Target, a bacterial YCII-related domain-containing protein: MYIVNLNYIKEVSEVEKHLEEHIKFLEKYYEMGKFICSGRKNPRTGGVILLNAESLSEVEKIILEDPFNINEIAEYEITEFFPTKYNKNFKIFVE

Starting binder, a nanobody numbered sequentially along its chain: EVQLVESGGGLVQAGGSLRLSCVASGITLSNKYLAWYRQPPGNERDWVATIVGDETNYADSVKGRFTVSRDNAKNTLYLQMNSLEPEDTATYYCWDADDNIWGQGTLVTVSS

Backbone model:
């Protein structure tokens, strides 16, 4: 399971211009069952995406499709982790 | 049943003012990532203004003239447009980015 941490590297006004395209990208990967949840950080310095993928290489390919990456709006940090403890309602994403 | 409905558009002379309203039903606008966009005749839709919590951001072309605000009690997003110019002529849309819901639009025509 992967955490992708997005950090904005441009002004928020540039983020606003690409947000609709970014949301369409998110919707694609929610529909594919890859993305589990995502949201804006507080303070609003970027976002976080929690996802399932088969490999780091797949996550990197997914990130290349993000309009925020294409337009150099954000930088990305990828953390892989292995859920060993979780709420029972989260089990459907672990297996 | 989830709807955003814009109103307050119309014909106005250059230098004039309008206040646009966007009333939500079926959802609550508090804590949402909300924006105004506009589509000039024959052009692509352009970002105008955003409100997220207490943070507001504006396109350069409208800074100092337009003000975005939200009234949580009325479940309504506003755009106060002052010192209107003919270049502000467009259909104005409200958008809830968190739920990805658009309004139907309201036409603003600014005559010289």
């Amino acid at each position: 399971m992967y955490i992708v941490n997005l950090n904005y590297i441009k002004e928020v006004s540039e983020v606003e211009k690409h947000l609709e395209e970014h949301i369409k990208f998110l919707e694609k990967y929610y529909e594919m069952g890859k993305f589990i949840c995502s949201g804006r950080k507080n303070p609003r310095t970027g976002g976080v995406i929690l996802l399932n993928a088969e490999s780091l290489s797949e996550v990197e390919k997914i990130i290349l499709e993000d309009p925020f990456n294409i337009n150099e709006i954000a930088e990305y940090e990828i953390t892989e982790f292995f859920p060993t403890k979780y709420n029972k309602n989260f089990k459907i994403f672990v297996e | 049943e989830v709807q955003l409905v814009e109103s307050g558009g119309g014909l106005v002379q250059a230098g004039g003012s309008l206040r646009l309203s966007c009333v939500a039903s079926g959802i609550t606008l508090s804590n949402k990532y909300l924006a105004w966009y506009r589509q000039p005749p024959g052009n692509e839709r352009d970002w105008v203004a955003t409100i997220v919590g207490d943070e507001t951001n504006y396109a350069d072309s409208v800074k100092g003239r337009f003000t975005v605000s939200r009234d949580n009690a009325k479940n309504t997003l506003y755009l106060q447009m002052n010192s209107l110019e003919p270049e502000d002529t467009a259909t104005y849309y409200c958008w809830d980015a968190d739920d990805n819901i658009w309004g139907q639009g309201t036409l603003v025509t600014v005559s010289s």

Nothing here has been assayed, and all structures and effects on binding are a model's predictions.

## Round 1

The mutation is Tyr33 to Pro, in the binder's CDR1. The tyrosine hydrogen-bonds to target Glu16 and Arg44 and also rests against Leu19 and Arg40. With this mutation, predicted affinity falls steeply, and the model cannot place the binder reliably. Proline lacks the aromatic ring and hydroxyl and restricts the backbone, any of which could contribute.

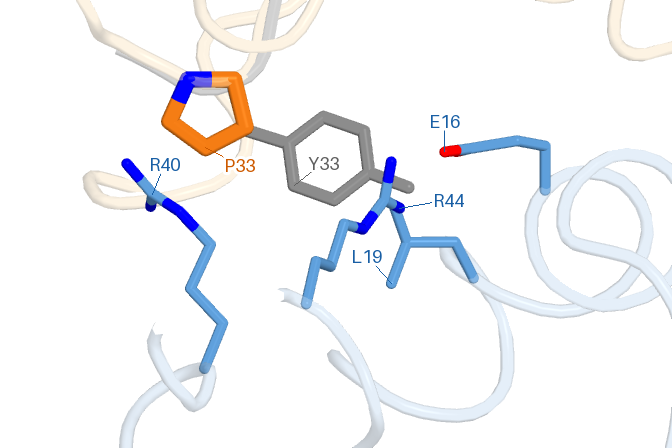
Binder Tyr33 to Pro near target Glu16, Leu19, Arg40 and Arg44, with the old side chain gray, the new one orange and target residues blue. Only one of the repeated predictions is pictured each time, with dashes for its possible hydrogen bonds; only those that persist from model to model count as bonds in the text.

## Round 2

Binder Val52, in CDR2, lies against target Arg40 and Arg44 and is mutated to Ala. From what the model says, this likely diminishes binding. Ala52 keeps no persistent contact with the target, and the salt bridge from binder Glu55 to target Arg44 disappears. Alanine is probably too short to reach the arginines.

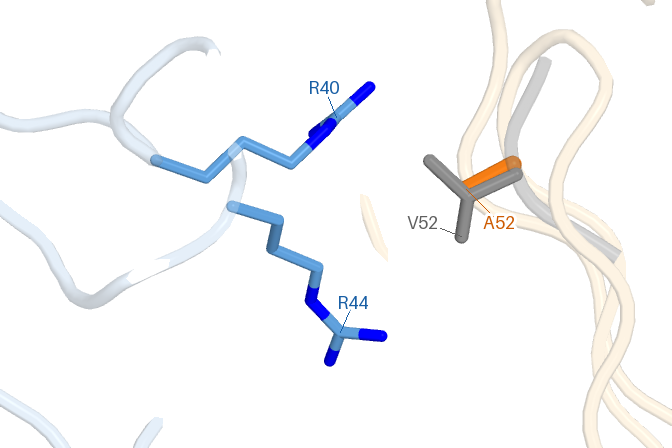
Binder Val52 to Ala, with target Arg40 and Arg44.

## Round 3

Binder Tyr33, which touches target Glu16, Leu19, Arg40 and Arg44, is mutated to Ser. If this mutation is made, predicted binding goes down sharply, leaving no dependable binding geometry. Serine retains a hydroxyl and spares the backbone proline's constraint, so the missing ring is the likelier problem in both cases.

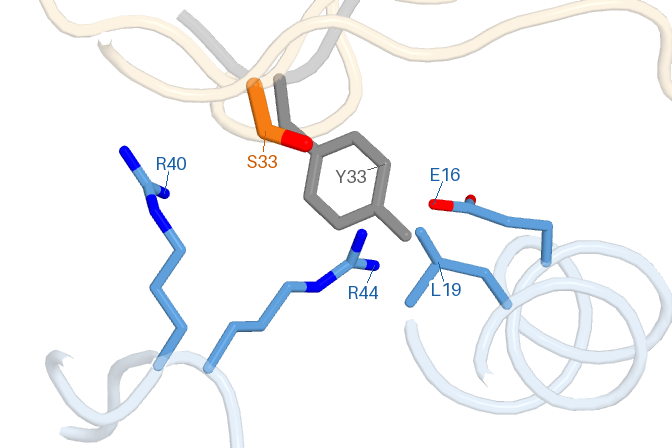
Binder Tyr33 to Ser, with target Glu16, Leu19, Arg40 and Arg44.

## Round 4

The mutation is Glu55 to Arg in CDR2, where the binder's glutamate forms a salt bridge with target Arg44. Predicted affinity shows a large decline from the running best, still the starting design, and the modelled complex is uncertain. A positive charge facing target Arg40 and Arg44 plausibly introduces repulsion.

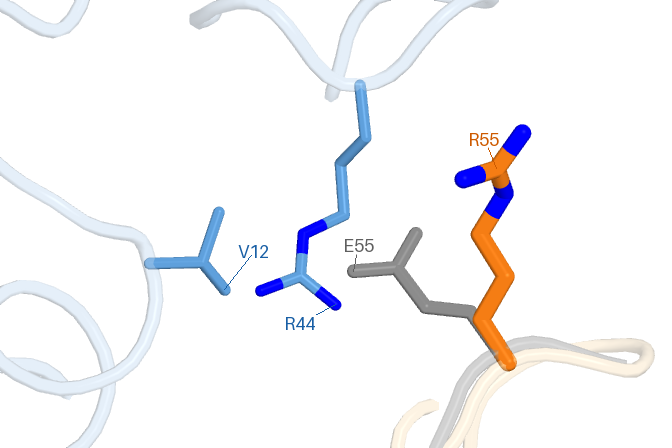
Binder Glu55 to Arg, overlaid on the earlier pose, with target Val12 and Arg44.

## Round 5

The binder takes Lys32 to Asn, Val52 to Tyr, Glu55 to Asp and Asn57 to Ser. Lys32 grazes target Arg40, Val52 contacts Arg40 and Arg44, Glu55 pairs with Arg44, and Asn57 hydrogen-bonds to Glu16. The bottom line is much poorer predicted binding, with no settled placement. Tyrosine may crowd the arginines while the shorter Asp and Ser miss their partners, but these effects cannot be separated.

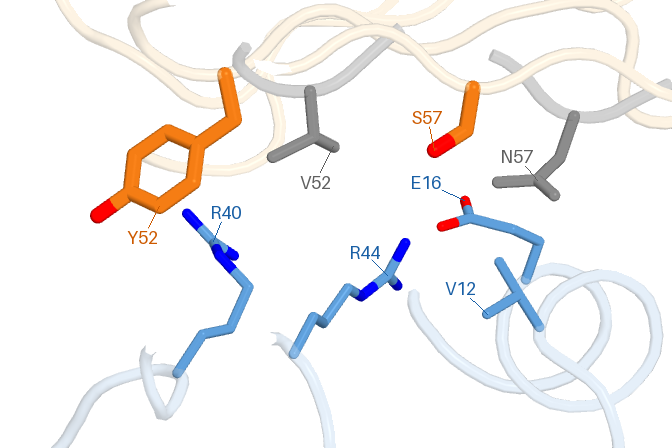
Binder Val52 to Tyr and Asn57 to Ser, with target Val12, Glu16, Arg40 and Arg44.

## Round 6

This round combines Tyr33 to Trp, Val52 to Leu, Asn57 to Phe and Asp98 to Ser. Binder Tyr33 and Val52 both meet target Arg40 and Arg44, Tyr33 and Asn57 hydrogen-bond to target Glu16, and Asp98 in CDR3 forms a salt bridge with target Arg40. Through these mutations, computed affinity falls a long way, and no credible complex emerges. Enlarging three neighboring side chains while removing a charge pair may be more than the site tolerates.

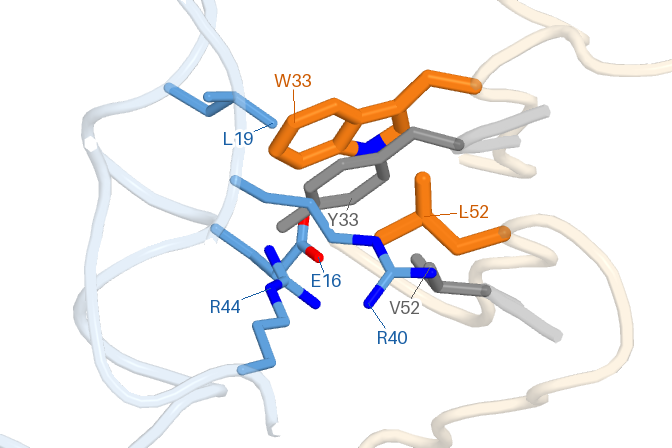
Binder Tyr33 to Trp and Val52 to Leu, with target Glu16, Leu19, Arg40 and Arg44.

## Round 7

Binder Val52, nestled against target Arg40 and Arg44, is mutated to Arg. According to the model, this likely diminishes binding severely, and the binder's position becomes unclear. A long, positive side chain probably suits these arginines poorly in both size and charge. Together with round 2, this suggests a preference for a compact nonpolar residue that still reaches the target.

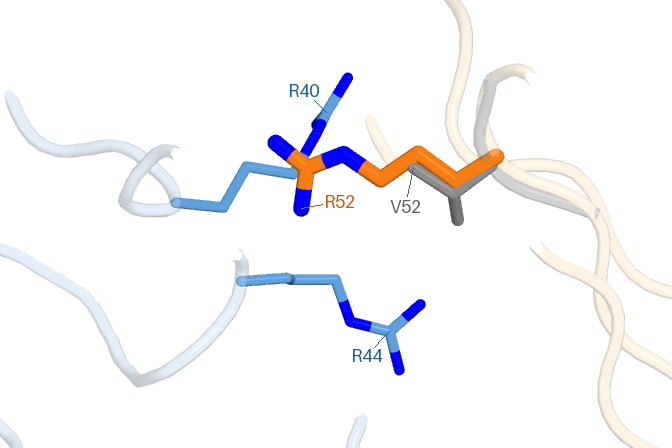
Binder Val52 to Arg, overlaid on the earlier pose, with target Arg40 and Arg44.

## Round 8

The mutations are Ser30 to Arg, Lys32 to Asn, Val52 to Tyr and Asn57 to Tyr. Binder Ser30 has no lasting target contact, Lys32 brushes target Arg40, Val52 lies against Arg40 and Arg44, and Asn57 bonds to Glu16. If these are made, expected binding goes down greatly, without a trustworthy docking arrangement. Two tyrosines may overfill the CDR2 contact, although the CDR1 mutations could also be responsible.

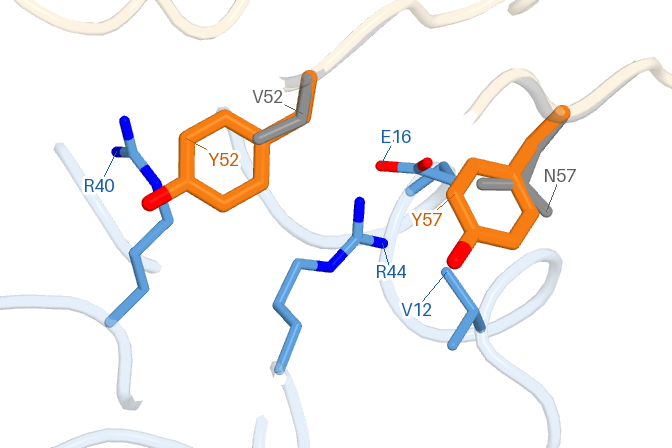
Binder Asn57 to Tyr and Val52 to Tyr, overlaid on the earlier pose, with target Val12, Glu16, Arg40 and Arg44.

## Round 9

Binder Thr50, in CDR2, sits against target Glu16 and is mutated to Val. Predicted affinity shows an improvement over the running best, and Val50 is carried forward.

Val50 still touches target Glu16, and binder Trp47 gains contact with target Lys17. Binder Tyr33 loses its contact with target Arg40 and its hydrogen bond to Arg44, and the salt bridge from binder Glu55 to target Arg44 also goes. Valine swaps threonine's hydroxyl for a methyl, which may better suit the glutamate's hydrocarbon stem, though the contacts alone do not explain the gain. That salt bridge appears dispensable.

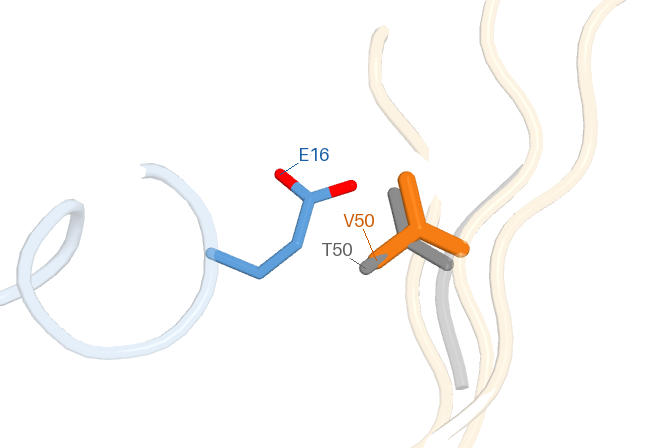
Binder Thr50 to Val, with target Glu16.

## Round 10

The running best receives Asn31 to Lys, Tyr33 to Met, Val50 to Ile and Asn100 to Lys. Binder Asn31 makes a backbone hydrogen bond to target Arg40, Tyr33 contacts Glu16, Leu19 and Arg44, Val50 touches Glu16, and Asn100 meets Ile23 and hydrogen-bonds to Glu27. The net prediction is far poorer binding, with the complex unresolved. Losing the ring at position 33 fits earlier rounds, but added positive charge near target Arg40 is another possible cause.

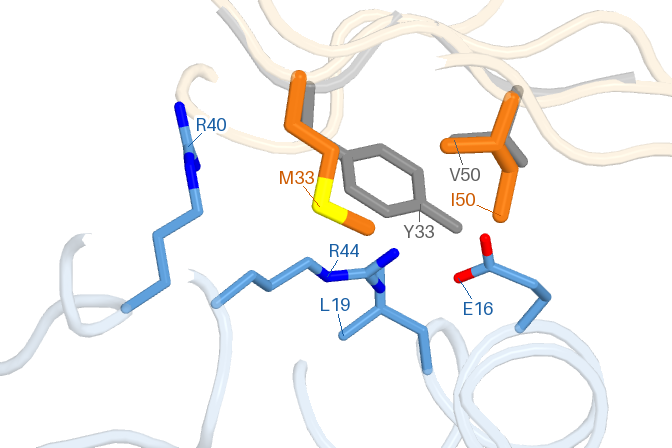
Binder Tyr33 to Met and Val50 to Ile, overlaid on the earlier pose, with target Glu16, Leu19, Arg40 and Arg44.

## Round 11

The mutations are Lys32 to Asp, Val50 to Thr, Val52 to Tyr and Asn57 to Glu. Binder Lys32 and Val52 touch target Arg40, the former only lightly, while Val50 lies against Glu16 and Asn57 hydrogen-bonds to it. With this set, modelled affinity falls heavily and the binder finds no convincing position. The set undoes round 9 and puts a negative charge beside target Glu16. Tyr52 again accompanies a large loss, though it is never tested alone.

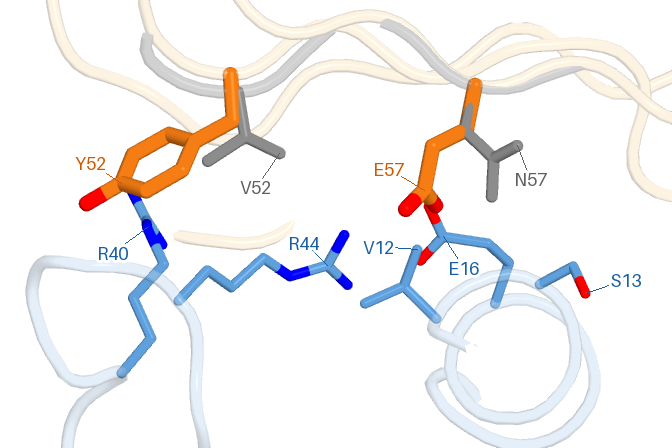
Binder Asn57 to Glu and Val52 to Tyr, overlaid on the earlier pose, with target Val12, Ser13, Glu16, Arg40 and Arg44.

## Round 12

Here the binder takes Tyr33 to Asn, Val52 to Glu, Asn57 to Ser and Asp98 to Asn. Its Tyr33 contacts target Glu16, Leu19 and Arg44, Val52 touches Arg40, Asn57 bonds to Glu16, and Asp98 pairs with Arg40. The model indicates that these likely diminish binding substantially, and it offers no firm arrangement. Whatever attraction Glu52 has for the target's arginines apparently cannot offset the other changes, which remove a ring and a salt bridge.

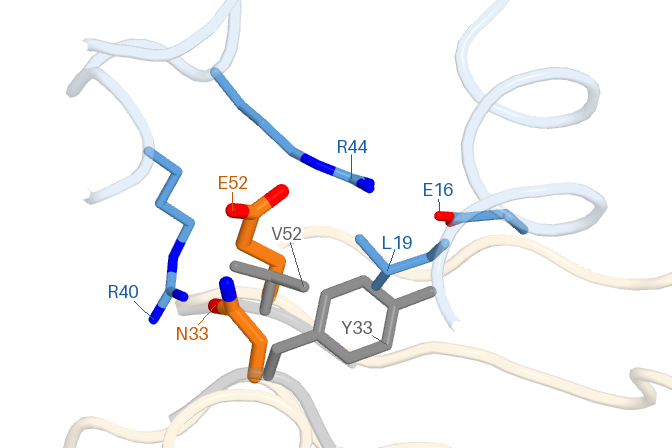
Binder Tyr33 to Asn and Val52 to Glu, overlaid on the earlier pose, with target Glu16, Leu19, Arg40 and Arg44.

## Round 13

Tyr33 to Phe is combined with Trp95 to Lys, Ala97 to Ser and Asn100 to Val in CDR3. Binder Tyr33 hydrogen-bonds to target Glu16 and touches Leu19 and Arg44, and Trp95 covers target Leu19, Glu20 and Ile23. Binder Ala97 skims target Leu19 and Ile23, while Asn100 contacts Ile23 and bonds to Glu27. If these mutations are made, predicted binding goes up, and all four join Val50 in the running best.

The binder shifts on the target. Its Phe33 now lies among target Tyr8, Val12, Val15, Glu16, Leu19 and Arg44. Binder Lys95 forms a salt bridge with target Glu20, Val100 rests against that same glutamate, and Ser97 hydrogen-bonds to target Glu16. Binder Asn31 gains hydrogen bonds involving target Lys41 and Arg44. In exchange, binder Arg45 loses its salt bridge to target Glu20, Trp47 leaves target Glu16 and Lys17, and Lys32 comes close to the like charge of target Arg40.

Removing the hydroxyl may let the ring settle into a largely nonpolar patch while Ser97 and Lys95 satisfy the target's glutamates. No mutation is isolated, so the gain belongs to the set.

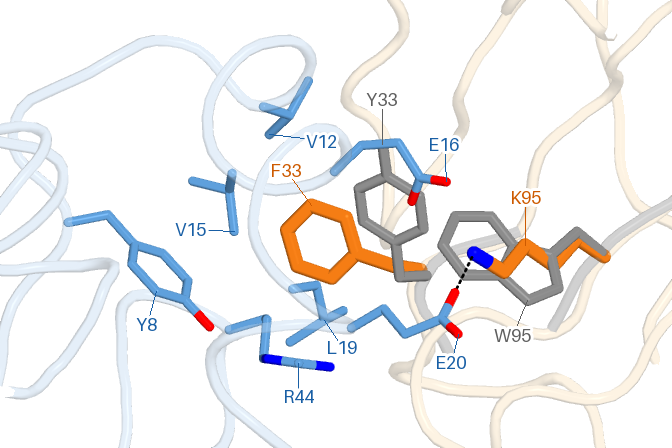
Binder Tyr33 to Phe and Trp95 to Lys, with the old binder overlaid on the new pose, beside target Tyr8, Val12, Val15, Glu16, Leu19, Glu20 and Arg44.

## Round 14

The mutations are Lys32 to Asn, Glu55 to Tyr, Asn57 to Ala and Lys95 to Trp. Binder Lys32 lies against target Arg40, Glu55 touches Val12, Asn57 hydrogen-bonds to Glu11 and Ser13, and Lys95 pairs with Glu20. Computed affinity shows a steep decline from the running best, and the binding mode is doubtful. Giving up the polar contacts of Asn57 and Lys95 may outweigh any relief of repulsion at position 32.

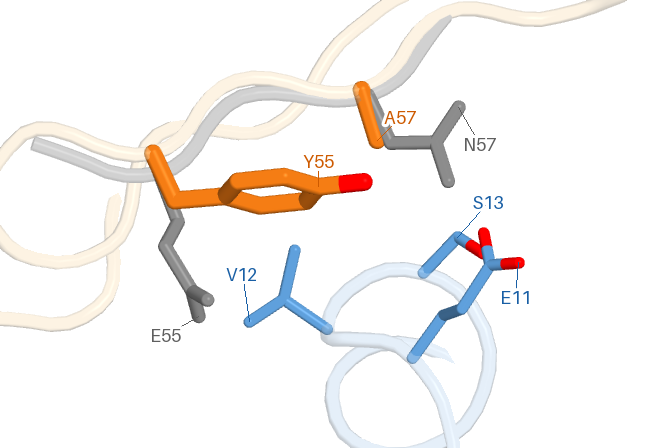
Binder Asn57 to Ala and Glu55 to Tyr, overlaid on the earlier pose, with target Glu11, Val12 and Ser13.

## Round 15

This round introduces Phe33 to Trp, Val50 to Asn, Glu55 to Leu and Ser97 to Ile. Binder Phe33 occupies the patch around target Val15 and Leu19, Val50 and Glu55 touch target Val12, and Ser97 bonds to target Glu16. The bottom line is much weaker predicted binding, with no reliable complex. Tryptophan may be too large for the patch, asparagine is a polar partner for valine, and isoleucine cannot replace serine's hydrogen bond, so several causes are plausible.

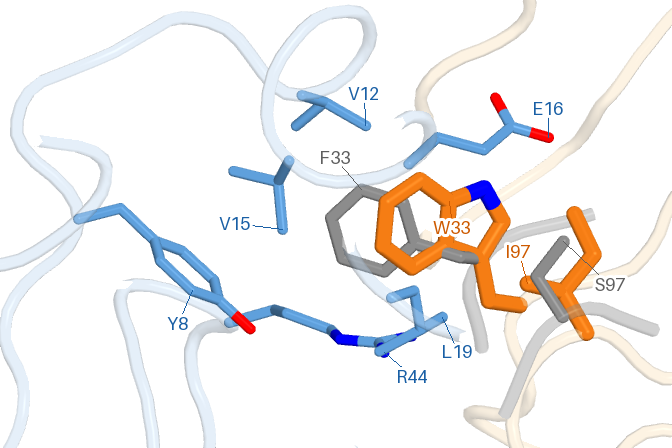
Binder Phe33 to Trp and Ser97 to Ile, with target Tyr8, Val12, Val15, Glu16, Leu19 and Arg44.

## Round 16

The binder takes Asn31 to Ala, Val52 to Gly, Ser97 to Ala and Asp98 to Ile. Its Asn31 hydrogen-bonds with target Arg40, Lys41 and Arg44, Val52 touches Val12 and Arg44, Ser97 bonds to Glu16, and Asp98 now pairs with Arg44. Through these mutations, expected affinity falls markedly, and the model cannot settle on a placement. The combined removal of polar side chains and valine's bulk probably leaves too little to hold the binder in place.

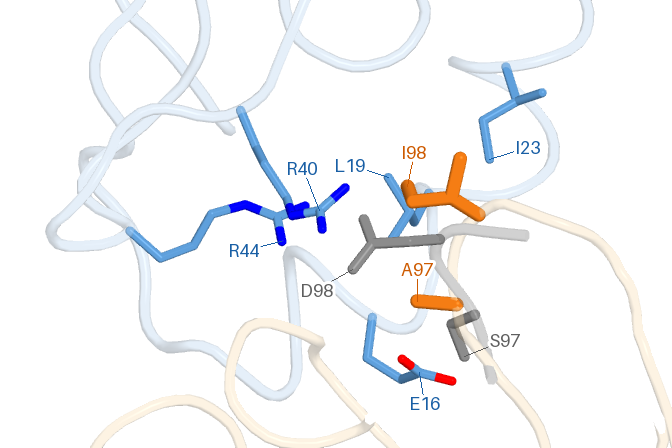
Binder Ser97 to Ala and Asp98 to Ile, overlaid on the earlier pose, with target Glu16, Leu19, Ile23, Arg40 and Arg44.

## Round 17

The mutations are Ala35 to Lys, Val50 to Thr, Glu55 to Tyr and Asp98 to Tyr. Binder Ala35 sits against target Glu16, Val50 contacts Val12 and Glu16, Glu55 touches Val12, and Asp98 forms a salt bridge with Arg44. From what the model says, these likely diminish binding greatly, leaving the binder's orientation uncertain. Lysine may not fit alanine's space despite the nearby acid, and the lost salt bridge or restored threonine could add to the cost.

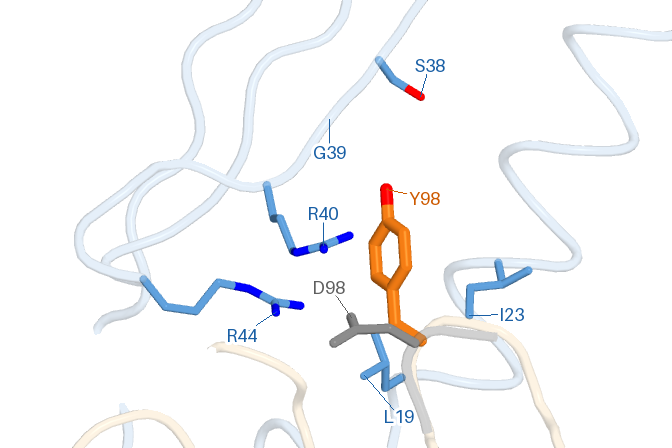
Binder Asp98 to Tyr, overlaid on the earlier pose, with target Leu19, Ile23, Ser38, Gly39, Arg40 and Arg44.

## The resulting design

The best design overall comes from round 13 and carries Tyr33 to Phe, Thr50 to Val, Trp95 to Lys, Ala97 to Ser and Asn100 to Val. It is predicted to bind far better than the starting nanobody, with a confidently modelled interface.

Final sequence: EVQLVESGGGLVQAGGSLRLSCVASGITLSNKFLAWYRQPPGNERDWVAVIVGDETNYADSVKGRFTVSRDNAKNTLYLQMNSLEPEDTATYYCKDSDDVIWGQGTLVTVSS

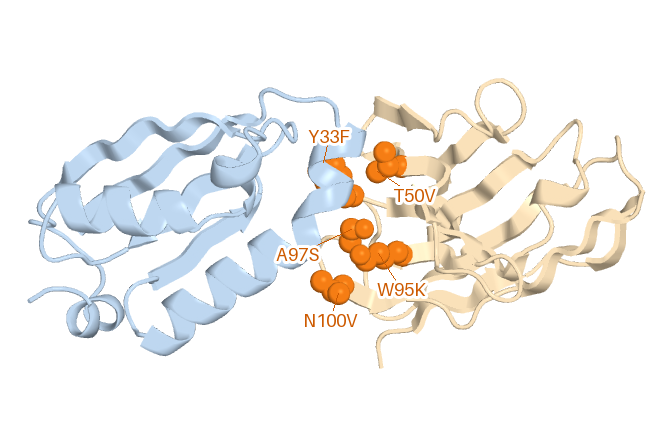
The final complex, with the target pale blue, the binder pale orange and side chains that differ from the start as orange spheres.

## What the predictions favor

The predictions favor a six-membered aromatic ring at binder position 33, finally a phenylalanine set among target Tyr8, Val12, Val15 and Leu19. Compact nonpolar residues flank it, with Val50 against target Val12 and Glu16, and Val52 against target Val12 and Arg44. Valine is preferred at both positions in single-mutation comparisons.

Around this core, the favored design matches the target's polar groups. Binder Lys95 pairs with target Glu20, and Asp98 with target Arg44. Binder Ser97 and framework Tyr37 hydrogen-bond to target Glu16, Asn57 to target Glu11 and Ser13, and Asn31 to the target's Arg40 to Arg44 stretch. None of these is tested alone, so their individual worth is less certain.

The predictions argue most directly against proline or serine at binder position 33, alanine at 52, and arginine at 52 or 55, near the target's own arginines. More tentatively, they disfavor tryptophan at 33, bulky residues at 52, and combinations that strip away the polar contacts of positions 57, 95, 97 and 98.